Side-chain requirements for a nanobody against an MmcQ/YjbR family DNA-binding protein

The site considered here, on an MmcQ/YjbR family DNA-binding protein, posed a problem of mixed chemistry. Its helices placed aromatic rings beside glutamates, with polar loops nearby, so a binder had to cover hydrophobic surface while accommodating charged groups that are costly to remove from water.

Target sequence: MTNQRESILRYAAENFGTTPEYLWKSTPDAAVLRHRENDKWYGLLTNIPAEKLGLPSGRTVHILNVKCSPLETGSLLQKAGIFPAYHMNKTHWVTVLLDGTMPEPELFWLLEESYSLSNGNQFS

Starting nanobody (VHH) sequence: DVQLVESGGGLVQAGGSLRLSCAASGFTFETRKEYWGRQAPGKGREWVSGILVKVDYAAYASSVKGRFTISRDNAKNTLYLQMNNLKPEDTALYYCAKKVLVPTSSGGYESIDYWGQGTQVTVSS

Predicted structure:
């Protein structure tokens, strides 16, 4: 019964010092997670119509967009709950459905990878 | 001084097992991830397995999943890789790595990676 959006926001604040930014009045729930050192985005939390992900229409869903290595995008897209990026460059981003399909530790792994890709070199 | 020292490599027959260790010392900043990579002759570096320290979550490359197990001993500040059912294609120099976040004046963090020298694993057919 965990609210995964709130878990992501809390993780980002506690571990990266991130304060979410709400840049659009027309989408007041869209929270940008930005790396403070270089102002690059490493996450976007928002709500979208389910049909934008190819799911049955009629409801909104919570999502998280994160950066990933282009070499990993294909394998990530094979996992349940991961989709081609919505509103972001599909080569470097994926969309993660926040409906409980993906366990929170794995969401945190993906968020850490995204943060690191914006900040420095690493294995991915 | 920051130091990562790998050990436990060697020559082993196909189907055998080895346990790699990576002893860490001199780190003062919070470790985010610890992981193993490998490099076979004539090939680029390959990510093998990693652990997200805060939540004790482990991830594996598809080529090793089910055969390798990553773990750490917090008291010894040591990372392990248990390698079972070894295959000739696992032959490589194995490196451990540690990712830390260093606070900055802007209230954010800079990510820094540290690497060990590596330990050789050779799997004979």
């Amino acid at each position: 019964m965990t609210n995964q959006r709130e878990s992501i926001l809390r993780y980002a604040a506690e571990n990266f010092g991130t304060t979410p930014e709400y840049l659009w009045k027309s989408t007041p729930d869209a929270a940008v997670l930005r790396h403070r050192e270089n102002d690059k985005w490493y996450g976007l939390l928002t709500n979208i119509p389910a049909e934008k992900l190819g799911l049955p229409s009629g409801r909104t869903v919570h999502i998280l967009n994160v950066k990933c290595s282009p070499l990993e995008t294909g394998s990530l897209l094979q996992k349940a709950g991961i989709f081609p990026a919505y509103h972001m460059n599909k080569t470097h981003w994926v969309t993660v459905l926040l409906d409980g399909t993906m366990p929170e530790p794995e969401l945190f792994w993906l968020l850490e990878e995204s943060y690191s890709l914006s900040n420095g070199n690493q294995f991915s | 001084d920051v130091q990562l020292v790998e050990s436990g490599g060697g020559l082993v027959q196909a189907g055998g097992s080895l346990r790699l260790s990576c002893a860490a010392s001199g780190f003062t900043f919070e470790t985010r991830k610890e992981y193993w990579g490998r490099q076979a002759p004539g090939k680029g570096r390959e990510w093998v397995s990693g652990i997200l320290v805060k939540v004790d979550y482990a991830a594996y490359a598809s080529s090793v999943k089910g055969r390798f197990t990553i773990s750490r001993d917090n008291a010894k500040n040591t990372l392990y890789l248990q390698m079972n059912n070894l295959k000739p294609e696992d032959t490589a120099l194995y490196y451990c790595a540690k990712k830390v976040l260093v606070p900055t004046s802007s209230g954010g963090y800079e990510s820094i990676d540290y690497w060990g020298q590596g330990t050789q694993v050779t799997v004979s057919s």

All structures and outcomes were computational predictions, and none came from an assay. Residues are numbered sequentially along each chain, without an antibody numbering scheme.

In the starting model, binder residues K33, W47, L52, Y57 and A59 gathered around target W109. R32, in the first complementarity-determining region (CDR1), paired with target E112, while CDR3 reached target F16, E37 and S116. Each trial modified the working design, meaning the best sequence up to that point.

1. With G50→H, the binder was predicted to underperform the working design by a wide margin. This CDR2 glycine had only grazed target W109, and the variant could not be placed on the target with confidence. An imidazole ring may have intruded on space that the tryptophan needed.

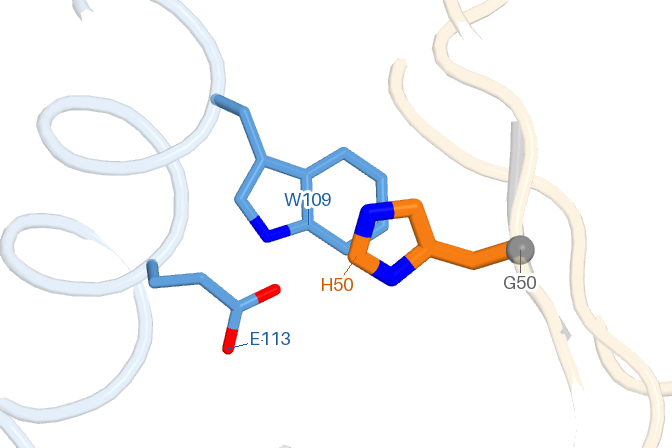
G50→H near target W109 and E113, with the variant overlaid on the earlier pose, the old side chain gray, the new one orange and target residues blue. The close-ups each come from a single predicted structure, whose polar contacts are dashed; a bond that most other predictions lack is treated as absent in the text.

2. The swap S111→N lowered the predicted affinity. In CDR3, the serine had rested against target N119, whereas the asparagine lay against target S116 and hydrogen-bonded to its side chain and backbone. The added bonds did not explain the decline, although such bonds often fail to repay the cost of shedding water.

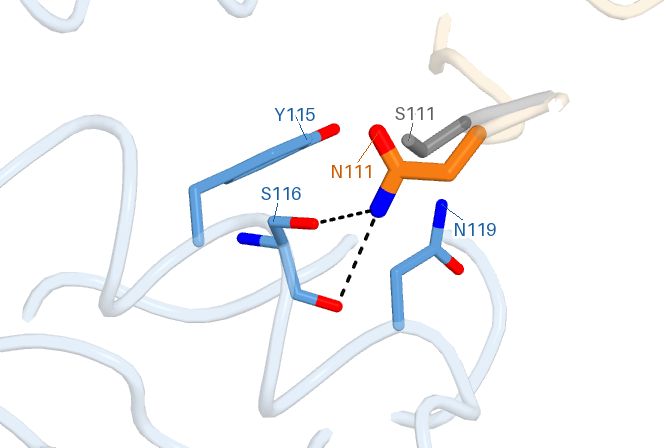
S111→N beside target Y115, S116 and N119.

3. The computed consequence of T104→L was essentially preserved binding, and the swap was not kept. Leucine maintained this CDR3 position's contact with target E37 but could not hydrogen-bond to it. Binder S106 also lost its hydrogen bonds to target R36 and E37, as did binder Y109 to target Y115, suggesting that these bonds contributed little net stability.

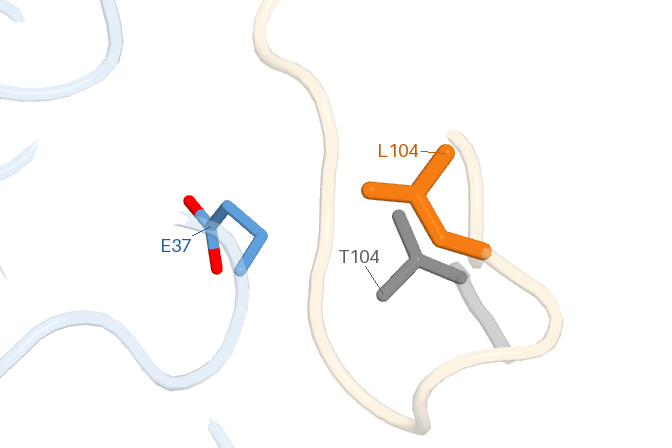
T104→L next to target E37.

4. The binder with Y57→P + E110→Q was expected to bind far less avidly than the working design. Y57 in CDR2 had covered target P105, E106 and W109, while E110 in CDR3 had only brushed target N119. No reliable complex emerged. Loss of the ring or proline's backbone constraint were plausible causes, but neither swap was isolated.

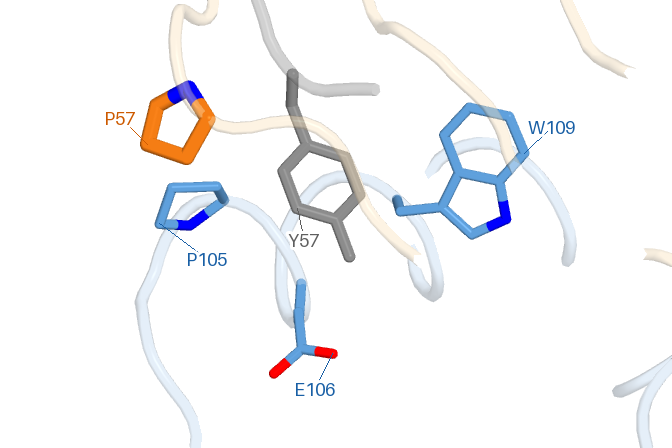
Y57→P with target P105, E106 and W109.

5. Set against the working design, S106→W underperformed in the prediction. The CDR3 serine had hydrogen-bonded to target E37 and, through the backbone, to R36. Tryptophan merely leaned on E37, and binder T104 lost its hold on that residue. Since similar hydrogen bonds had been expendable in trial 3, the bulky indole may have unsettled the loop.

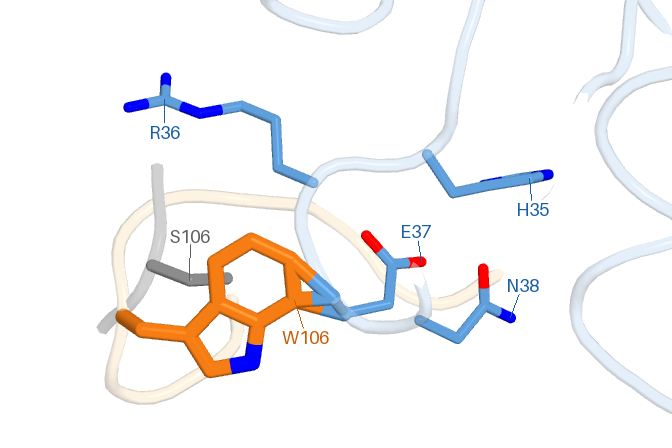
S106→W alongside target H35, R36, E37 and N38.

6. When the binder was modified by G50→V, its modelled affinity fell sharply. The glycine's faint contact with target W109 again gave way to a complex that could not be modelled with confidence. Since aliphatic valine fared like the more polar histidine, the likelier constraint was space, or a backbone shape suited to glycine.

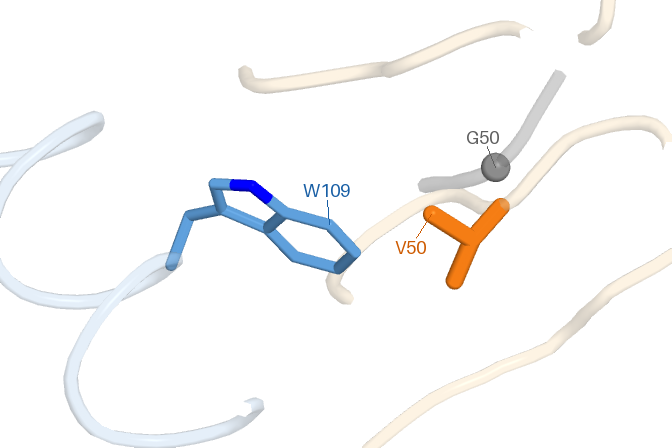
G50→V beside target W109.

7. K99→R resulted in stronger predicted binding, and the variant became the working design. The CDR3 lysine had simply lain against target S116. Arginine kept that contact, hydrogen-bonded to the serine and formed a salt bridge with target E113. Its longer reach and broad guanidinium group probably let it engage both residues, which sit about a helical turn apart.

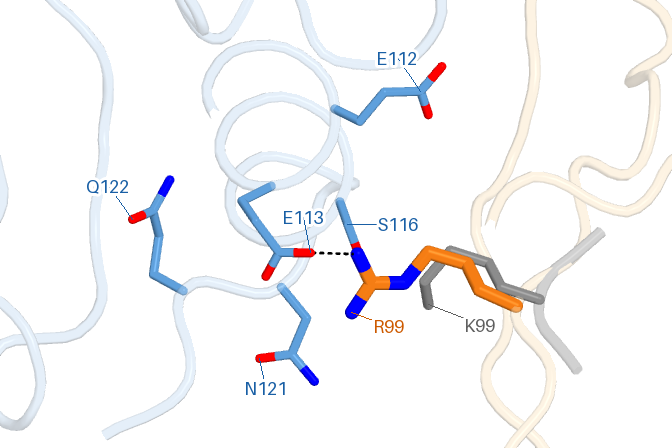
K99→R among target E112, E113, S116, N121 and Q122.

8. A binder carrying K54→R + Y109→R was predicted to bind less avidly than the working design. In CDR2, R54 replaced marginal contacts with a salt bridge to target E14 and a hydrogen bond to N15. In CDR3, R109 gained backbone-mediated hydrogen bonds with target N15 and E37 but gave up the tyrosine's packing against F16. Binder R99 also lost its hydrogen bond to target S116. The polar gains apparently fell short of the costs, which could not be assigned to either swap.

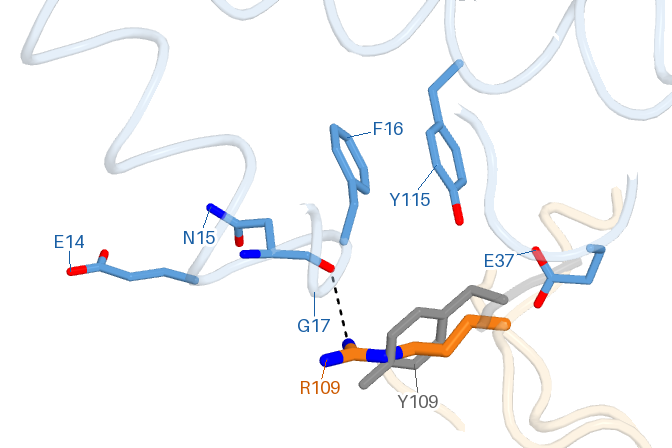
Y109→R with target residues including N15, F16, E37 and Y115.

9. The pair L101→T + S106→R was computed to underperform the working design. L101 in CDR3 had nestled against target F16 and Y115, whereas threonine found no lasting partner. R106 turned glancing contacts into hydrogen bonds with the backbone of target R36 and E37, and added a salt bridge to D39. Elsewhere, binder R32 lost packing against target E112, and binder S111 lost contact with target S116. Uncovering the aromatic rings may have outweighed the new bonds, though the swaps were not separated.

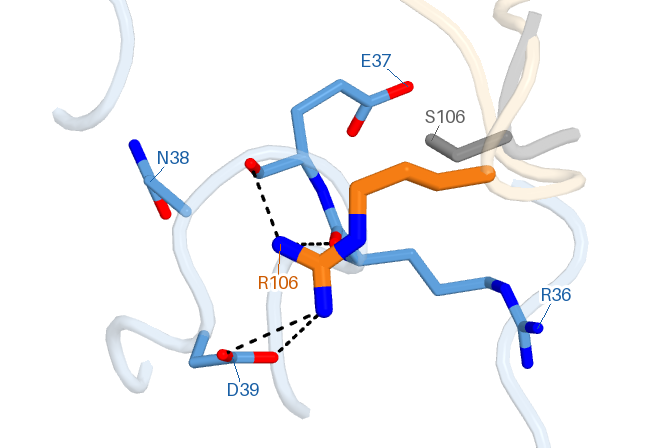
S106→R near target R36, E37, N38 and D39.

10. With L52→K + G107→I, predicted affinity fell steeply. L52 in CDR2 had fitted against target F108, W109 and E112, while G107 in CDR3 had scarcely reached target R36. The variant had no dependable binding geometry. Burying a charge among aromatic rings was a reasonable explanation, but stiffening the loop by replacing its glycine could also have contributed.

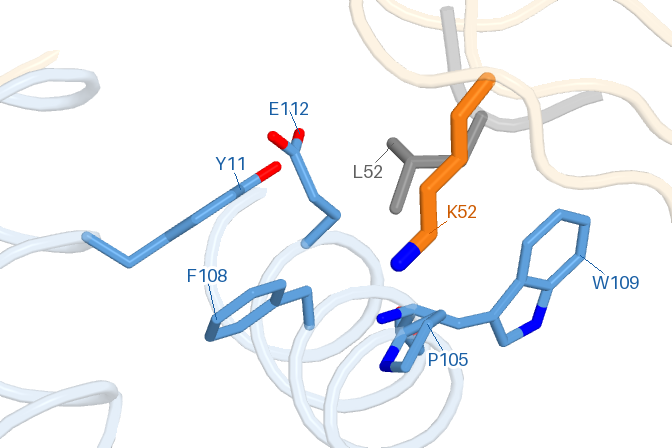
L52→K overlaid on the earlier pose, with target Y11, P105, F108, W109 and E112.

11. The swap F29→Y left modelled binding about the same and was not carried forward. Neither ring at this CDR1 position made persistent contact with the target, so the added hydroxyl presumably had little to act on. Binder K54 gained a hydrogen bond to target N15 without evident benefit.

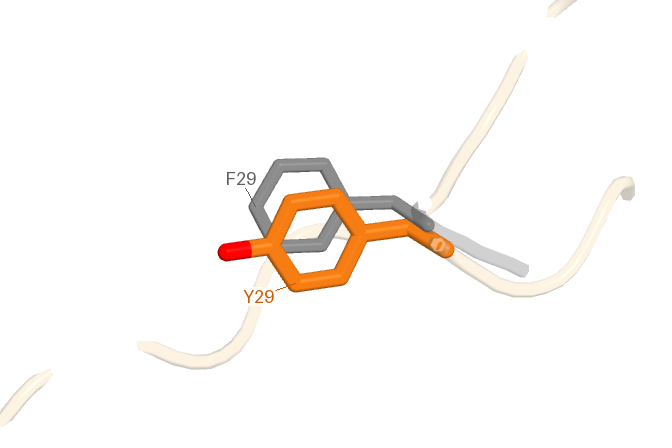
F29→Y, with no target residue close enough to be drawn.

12. The R99→Q variant was expected to bind much less avidly than the working design. Glutamine still hydrogen-bonded to target S116 but lost the packing there and the salt bridge to E113. Binder S111 also disengaged from target S116, and binder R32 no longer packed against target E112. The order of arginine, lysine and glutamine suggested that position 99 needed a positive charge, ideally one reaching the glutamate.

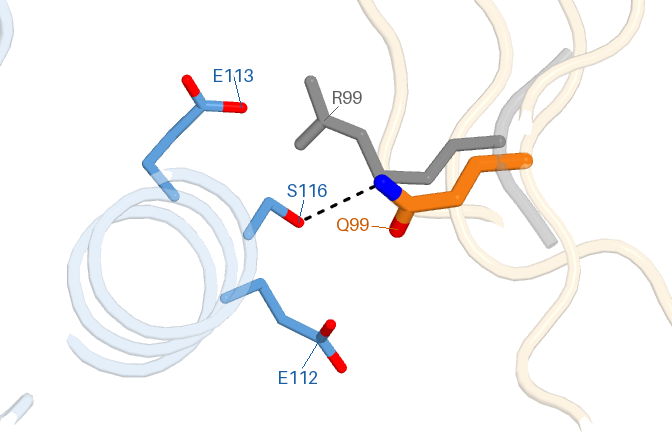
R99→Q facing target E112, E113 and S116.

13. K33→I was predicted to outperform the working design and was carried forward. The CDR1 lysine had lain against target W109, hydrogen-bonded to its backbone and formed a salt bridge with E113. Isoleucine kept only the packing. Binder Y57 and A59 also lost contact with target W109, and binder R99 lost its hydrogen bond to target S116, so contacts alone did not explain the gain. A nonpolar side chain may have been cheaper to bury beside the indole, especially with R99 already pairing with the glutamate.

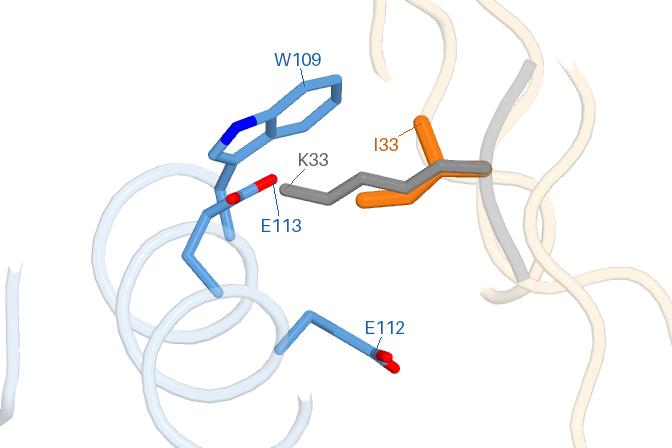
K33→I beside target W109, E112 and E113.

14. When T104→L was introduced into this newer background, computed affinity held roughly steady, and threonine was retained. Leucine sat more closely against target E37, binder Y57 and A59 regained target W109, and binder Y109 gained a backbone hydrogen bond to target N119. Together with trial 3, this suggested a position that tolerated either side chain.

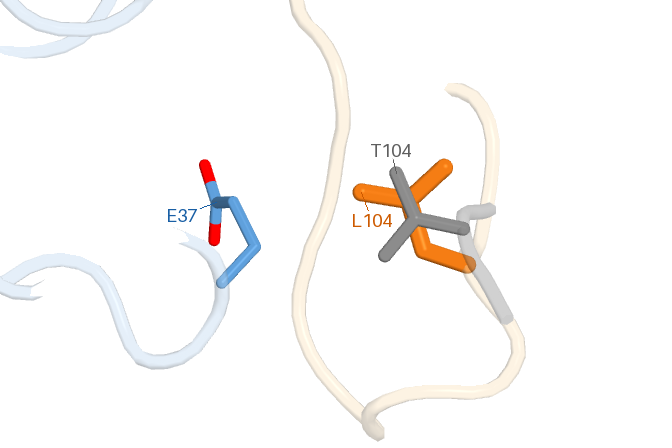
T104→L and target E37.

15. The predicted consequence of Y57→I was greatly weakened binding. The tyrosine had lain across target P105 and E106, and with isoleucine the binder's placement became uncertain. This single swap, consistent with trial 4, implied that hydrophobicity was insufficient and that the flat ring, its hydroxyl or both mattered.

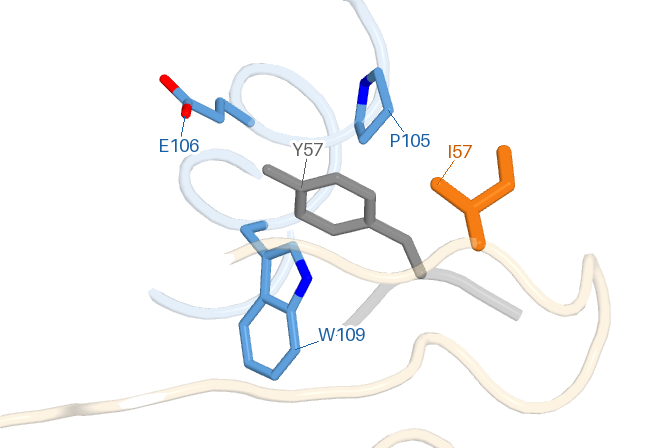
Y57→I near target P105, E106 and W109.

16. The binder with K54→I was expected to bind about as avidly as the working design, which stayed unchanged. Contact at this position shifted from target N15 to Y11, and binder A59 gained contact with target W109. One modest interaction had apparently been exchanged for another.

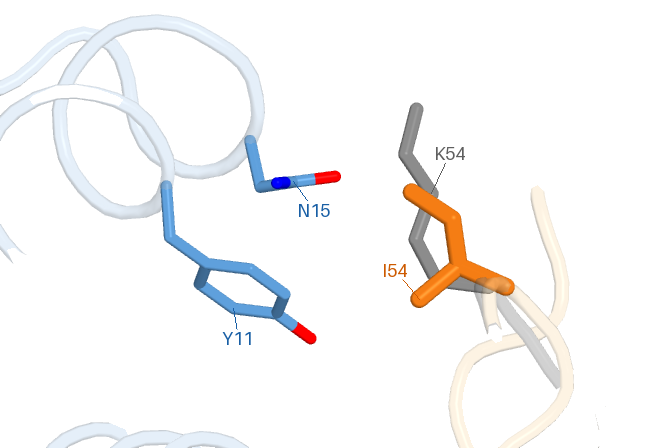
K54→I with target Y11 and N15.

17. In the prediction, R99→Q + S106→E fell far short of the working design. Binder R99 had engaged target E113 and S116, while binder S106 had only skirted target R36 and E37. The variant gave no trustworthy pose. R99→Q alone had been very costly in trial 12, so any further harm from placing a carboxylate near target E37 remained conjectural.

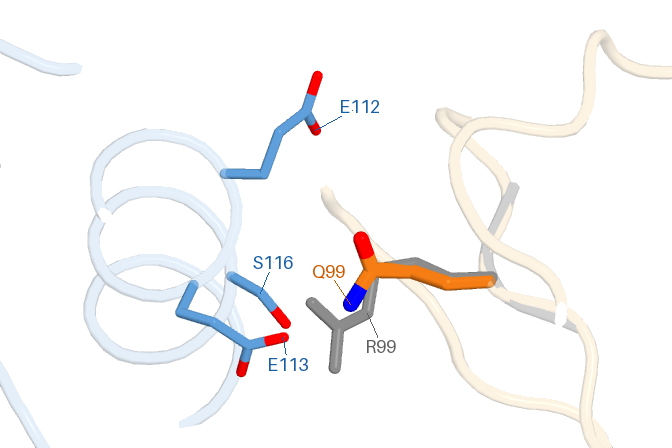
R99→Q superimposed on the earlier pose, with target E112, E113 and S116.

18. Through Y109→T + E110→R, predicted affinity rose, and both swaps were kept. The tyrosine had packed against target F16 and made a backbone hydrogen bond with Y115; threonine gave up F16 but hydrogen-bonded to Y115. Where the glutamate had hardly met target N119, arginine lay against both N119 and E37. Reversing the charge may have suited this acidic region, although no salt bridge appeared and neither swap could be credited alone.

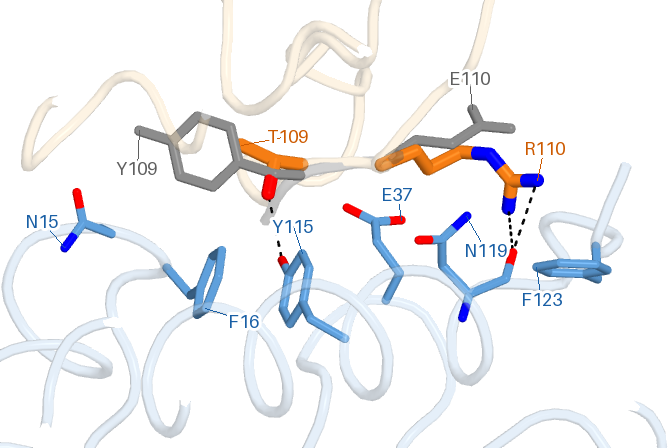
Y109→T + E110→R among target N15, F16, E37, Y115, N119 and F123.

The best design overall combined K33→I + K99→R + Y109→T + E110→R. It was predicted to bind far better than the starting nanobody, and its interface was modelled with confidence.

Final sequence: DVQLVESGGGLVQAGGSLRLSCAASGFTFETRIEYWGRQAPGKGREWVSGILVKVDYAAYASSVKGRFTISRDNAKNTLYLQMNNLKPEDTALYYCAKRVLVPTSSGGTRSIDYWGQGTQVTVSS

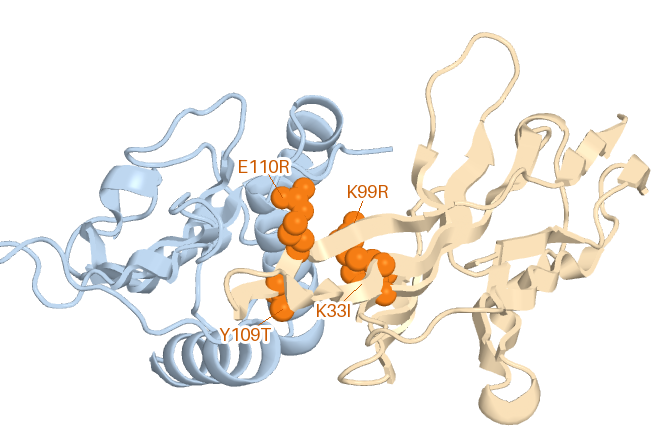
The whole final complex, with the target pale blue, the binder pale orange and side chains that differ from the start as orange spheres.

The predictions favored a close-fitting, largely nonpolar surface over target P105, F108 and W109. Binder I33, L52 and Y57 supplied it, together with the untested W47, V55 and A59, while G50 appeared to leave necessary room. Positive charge was favored selectively: arginine was the best residue tried at binder position 99, opposite target E113, yet isoleucine surpassed a salt-bridging lysine at position 33. Binder R32 paired with target E112 but was never varied. In CDR3, the favored arrangement kept leucine at 101 against target F16 and Y115, small serines at 106 and 111, and T109 and R110 as a pair. Binder positions 29, 54 and 104 tolerated the single swaps tried.

The predictions argued against enlarging binder G50, S106 or S111, replacing Y57 or neutralizing R99 and, less certainly because the swaps were paired, against polar residues at 52 and 101. On this target, additional hydrogen bonds and salt bridges were by themselves a poor guide to predicted affinity.